# Designing a minibinder against a Cohnella YugN-like protein

This site on a YugN-like family protein from Cohnella mixes aromatic rings with acidic and basic side chains across strands and loops. A binder has to cover the rings while accommodating the charges beside them. Nothing here is measured: structures and outcomes alike are computed predictions.

Target sequence: MLLDNTGLNGMRSDLGHLDESGDKLGFVRWQWEYRRATYDLKLHDRTNGQDYFLRITTRAIEGKLENPDAILEVEAVYIGRATFPHGLDYESPIPQPILNAATQRTQDLKKLLS

Starting binder, 71 residues: GLEEIDEELYDKAKEKLGDDGFAEFQDVMGALFNGKDKKESIEWAKEFFKKKLPELMPLFEEFLKEFLKEQ

Initially, binder helix 1 lies against target Tyr34, Arg35 and Arg36. Helix 2 spans the surface from target Tyr78 and Tyr90 to Trp32, and helix 3 meets target Pro85 and His86. All mutations are in the binder, and each design is built on and compared with the best so far, the parent.

## Design 1: M29Y, F33V

M29Y with F33V is predicted to be strongly deleterious. In the parent, binder Phe33 rests against target Trp32, Glu33 and Tyr34, while binder Met29 has no consistent partner. Valine may be too small to cover that aromatic loop, but the variant cannot be placed reliably, and either mutation could be responsible.

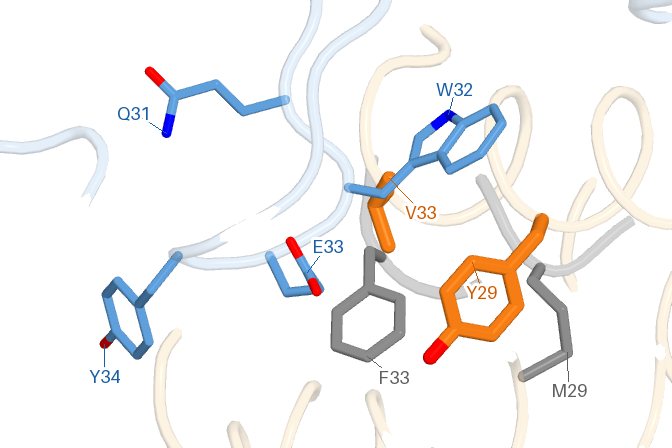
F33V and M29Y near target Trp32, Glu33 and Tyr34, with old side chains gray, new ones orange and target residues blue. Dashes in these pictures mark polar contacts in a single prediction; only those that persist from model to model count as bonds in the text.

## Design 2: Q26M, D27G, M29R

Computed binding drops sharply with Q26M, D27G and M29R. Binder Asp27 forms a salt bridge with target Arg55 and hydrogen bonds to target Tyr90 and the Leu88 backbone, whereas binder Gln26 only grazes the surface. Glycine cannot supply that network, a plausible cause, although the new binding geometry is uncertain.

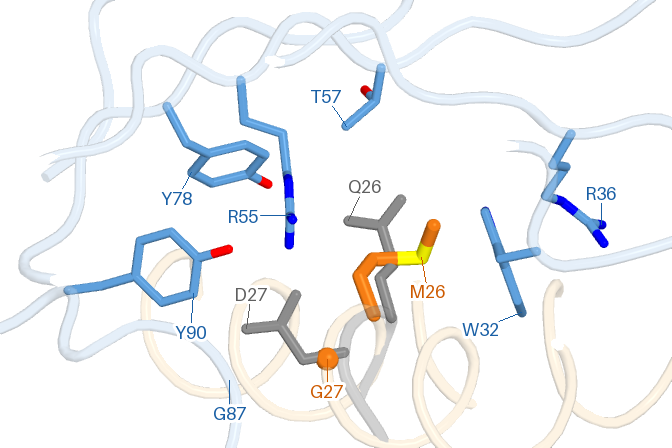
D27G and Q26M overlaid on the parent's pose, with target Trp32, Arg55, Tyr78 and Tyr90.

## Design 3: D19M

D19M is predicted to be neutral and is not kept. Both side chains lie against target Leu2, suggesting that this contact does not depend on charge. Elsewhere, binder Glu40 loses contact with target Pro85.

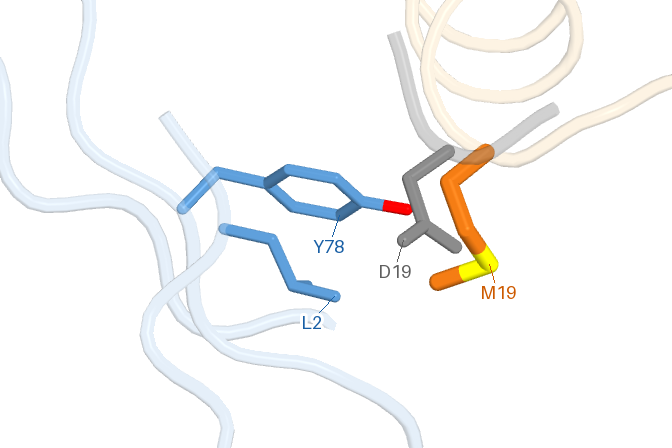
D19M beside target Leu2 and Tyr78.

## Design 4: D6L, E7W, A23I

D6L, E7W and A23I are expected to give a much weaker binder. They remove salt bridges to target Arg36 and Arg59 and enlarge an alanine that sits against target Tyr78 and Tyr90. Lost charge pairing and crowding are both possible, with no dependable complex to distinguish them.

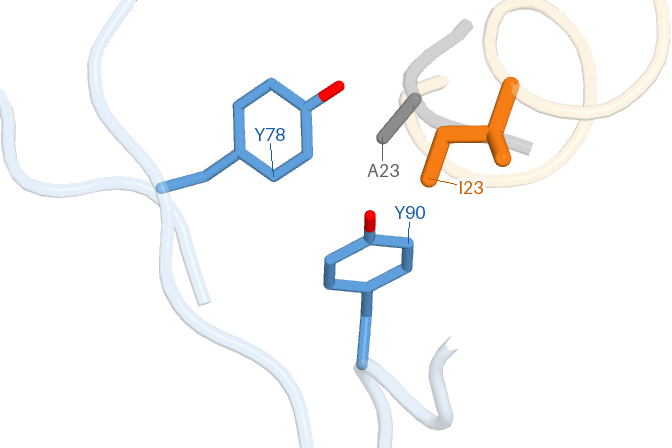
A23I beside target Tyr78 and Tyr90.

## Design 5: E3M, M29Y, W44Q

With E3M, M29Y and W44Q, computed binding goes down. Methionine cannot reproduce the salt bridge from binder Glu3 to target Arg35, and glutamine offers target His86 less surface than binder Trp44 does. Either loss, or the added tyrosine, may matter; the new contacts are unresolved.

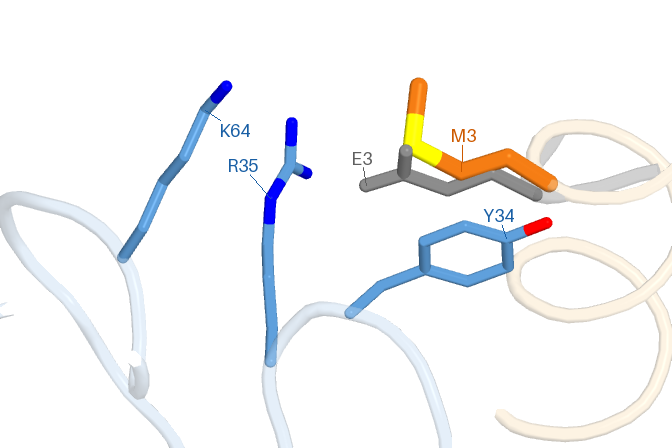
E3M with target Tyr34, Arg35 and Lys64.

## Design 6: D6H

D6H is expected to enhance affinity, and this design becomes the parent. Binder Asp6 pairs with target Arg36 but also lies near the negative charge of target Glu33. Histidine instead packs against target Tyr34 and Arg36. Relief of repulsion and the ring's broader surface probably outweigh the lost salt bridge. Elsewhere, binder Asn34 gains a hydrogen bond to the target Trp30 backbone, and binder Tyr10 loses one to target Glu75.

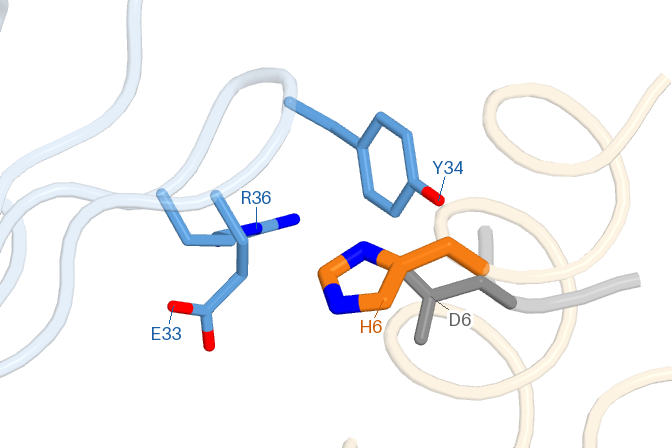
D6H among target Glu33, Tyr34 and Arg36.

## Design 7: L2M, D20N

Computed binding goes up with L2M and D20N, and both carry forward. Binder Met2 contacts target Tyr34, as leucine does. Binder Asp20 has no stable partner in the parent, but asparagine hydrogen bonds to target Glu91 and the Tyr90 backbone. An amide can donate hydrogen bonds where a carboxylate cannot, making D20N the likelier contributor, though it is not tested alone. Binder His6 and Tyr10 also gain hydrogen bonds to target Glu33.

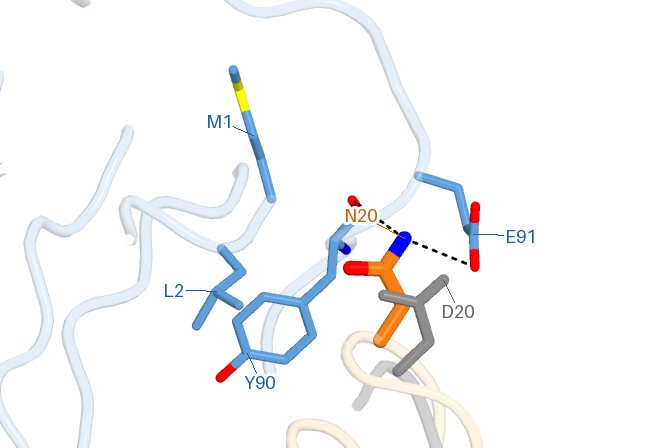
D20N with target Met1, Leu2, Tyr90 and Glu91.

## Design 8: Q26R, F33Y

Q26R and F33Y are expected to reduce affinity greatly, so the parent stands. Binder Gln26 hydrogen bonds to target Tyr78, while arginine only rests against target Thr57, perhaps leaving its charge uncompensated. Binder Tyr33 keeps phenylalanine's contacts with target Trp32 and Glu33 but not Tyr34. Binder His6 and Asn34 each lose a hydrogen bond to that loop.

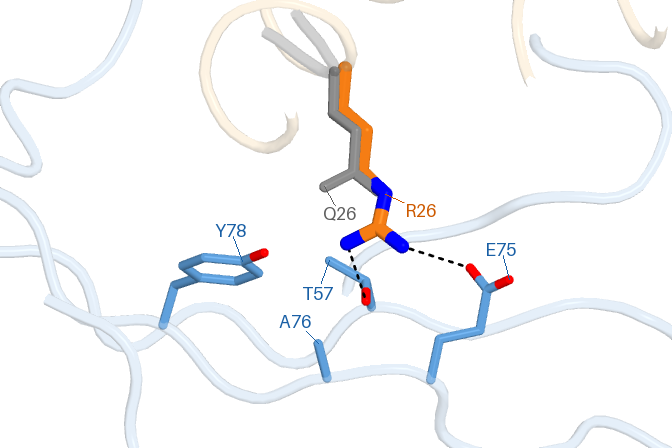
Q26R near target Thr57, Glu75 and Tyr78.

## Design 9: Q26R, F33Y, N34L

The combination of Q26R, F33Y and N34L is predicted to be beneficial and becomes the parent. Binder Arg26 now forms a salt bridge with target Glu33 and hydrogen bonds with target Thr38 and Trp32, the latter involving backbone, despite the nearby positive charge of target Arg36. Binder Arg26, Tyr33 and Leu34 all lie against target Trp32, and binder Lys14 gains a salt bridge to target Glu75.

Only N34L separates this design from design 8, so it accounts for the reversal in this background. Leucine cannot make asparagine's hydrogen bond to the target Trp32 backbone, but its nonpolar surface may seat the indole in a way that lets arginine reach its partners. Its effect without the other two mutations is unknown.

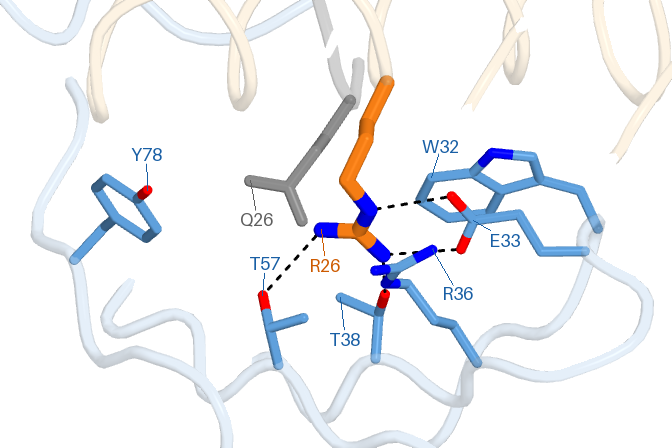
Q26R with target Trp32, Glu33, Arg36 and Thr38.

## Design 10: Y10V, R26H, E40N

Y10V, R26H and E40N send computed binding steeply down. Binder Val10 cannot make tyrosine's hydrogen bond to target Glu33. Binder His26 still touches target Trp32 but lacks arginine's links to target Glu33 and Thr38, and binder Asn40 only brushes target Pro85. Taking two partners from the same carboxylate may explain much of the decline.

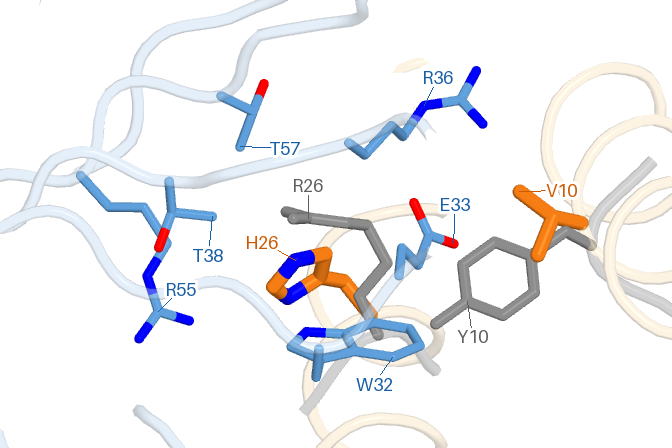
R26H and Y10V near target Trp32, Glu33, Arg36 and Thr38.

## Design 11: E7K, M29E

A far weaker binder is expected from E7K and M29E. Binder Glu7 lies against target Arg35, which could repel lysine. Binder Met29 skims target Trp32, and glutamate there might be repelled by neighboring Glu33. Both explanations are tentative because no trustworthy pose emerges.

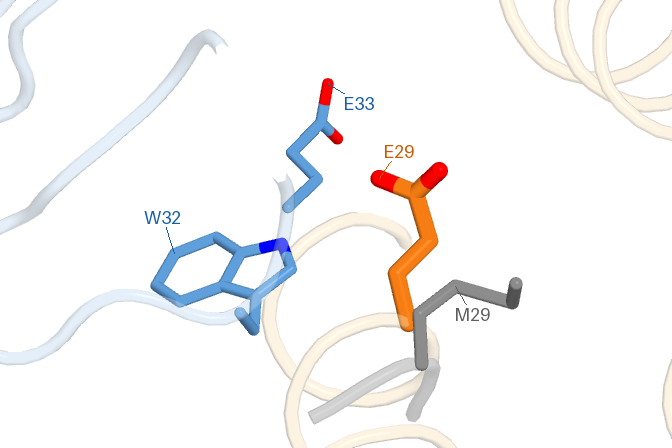
M29E beside target Trp32 and Glu33.

## Design 12: E3W, G30Y

E3W with G30Y is predicted to be highly deleterious. Binder Glu3 contacts target Tyr34, and binder Gly30 lightly touches target Trp32. Large rings may not fit at these positions, although the variant's placement is too uncertain to show a clash.

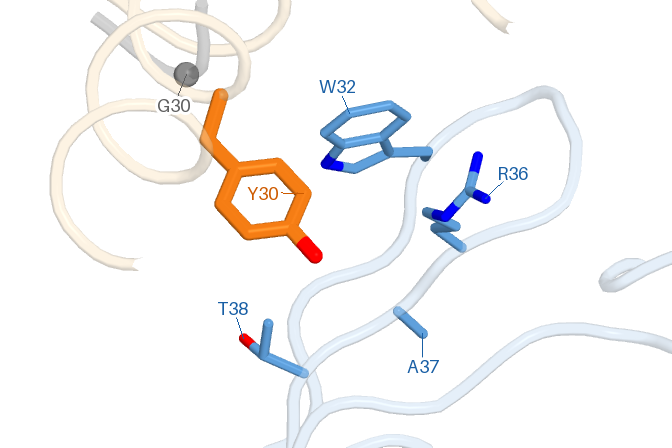
G30Y with target Trp32, Arg36, Ala37 and Thr38.

## Design 13: A23E, R26K, E40L

A23E, R26K and E40L are expected to reduce affinity severely. Glutamate brings charge to the alanine's place against target Tyr78 and Tyr90, lysine has fewer hydrogen-bond donors than arginine, and leucine replaces the partner of target Pro85. With no reliable pose, these possible costs cannot be separated.

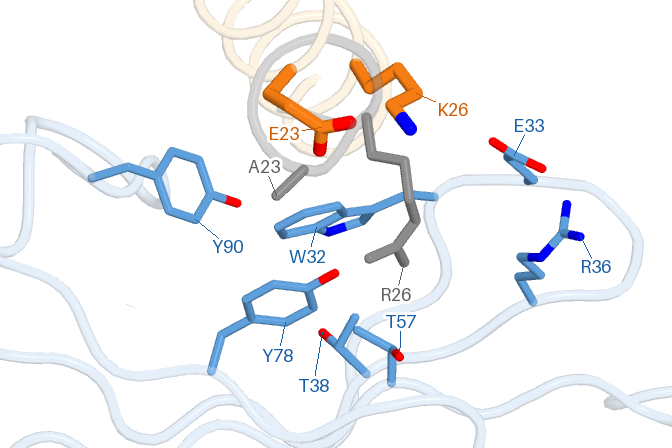
R26K and A23E with target Glu33, Thr38, Tyr78 and Tyr90.

## Design 14: H6F, Y10R, L34N

Computed binding falls far below the parent's with H6F, Y10R and L34N. All three alter partners of one target loop: binder His6 lies on target Glu33 and Tyr34, binder Tyr10 hydrogen bonds to that glutamate, and binder Leu34 covers target Trp32. The new contacts are unclear, but L34N restores the unfavorable combination of design 8, which may be enough.

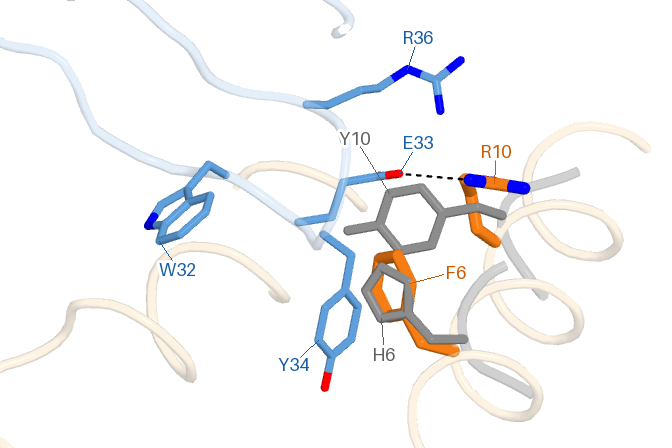
H6F and Y10R near target Trp32, Glu33, Tyr34 and Arg36.

## Design 15: E24D, R26L, G30A

E24D, R26L and G30A together are predicted to be very deleterious. Binder Leu26 retains only the contact with target Thr57. Binder position 24 stays peripheral with either acid, and binder Ala30 makes fuller contact with target Trp32 than glycine does. Losing arginine's polar network probably outweighs the gains, including a salt bridge from binder Glu7 to target Arg59.

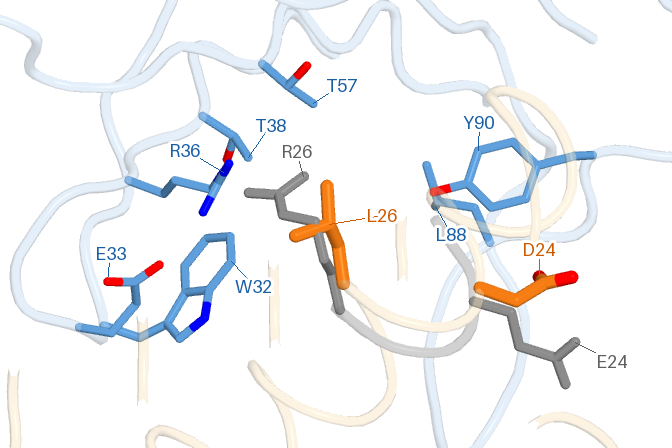
R26L and E24D with target Trp32, Glu33, Thr57 and Tyr90.

## Design 16: E3P, D27L, A31L

E3P, D27L and A31L are expected to make a much weaker binder. Leucine cannot replace the polar bonds from binder Asp27 to target Arg55, Leu88 and Tyr90. Proline may also disturb helix 1 near target Tyr34, and binder Leu31 may crowd target His86. No well-defined complex is available to check these ideas.

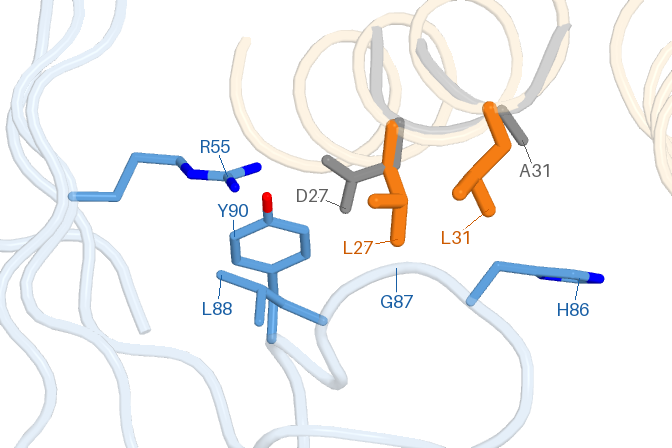
D27L and A31L overlaid on the parent's pose, with target Arg55, His86, Leu88 and Tyr90.

## The final design

Design 9 is the best overall. It carries L2M, D6H, D20N, Q26R, F33Y and N34L, and is expected to be a far stronger binder than the starting design.

Final sequence: GMEEIHEELYDKAKEKLGDNGFAEFRDVMGALYLGKDKKESIEWAKEFFKKKLPELMPLFEEFLKEFLKEQ

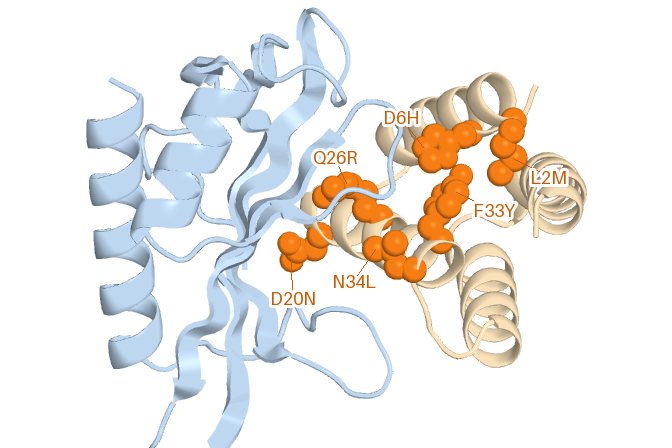
The final complex, with the target pale blue, the binder pale orange and side chains that differ from the start as orange spheres.

## What this target wants

The predictions favor an interface centered on binder helix 2. Its polar anchors are Asp27 facing target Arg55 and Tyr90, Asn20 facing target Glu91, and Arg26 reaching target Glu33 and Thr38. Binder Arg26 and Tyr33 are favored with nonpolar Leu34 against target Trp32, but not with asparagine there. On helix 1, His6 and the hydrogen-bonding Tyr10 suit the surroundings of target Glu33. On helix 3, Glu40 and Trp44 cover target Pro85 and His86. Binder position 19 accepts aspartate or methionine.

The predictions disfavor replacing binder Asp27, Met29 or the established Arg26, shrinking the ring at 33, putting lysine at 7, or adding bulk at 23, 30 and 31. These cautions come from combined mutations, so the cost of each one alone remains uncertain.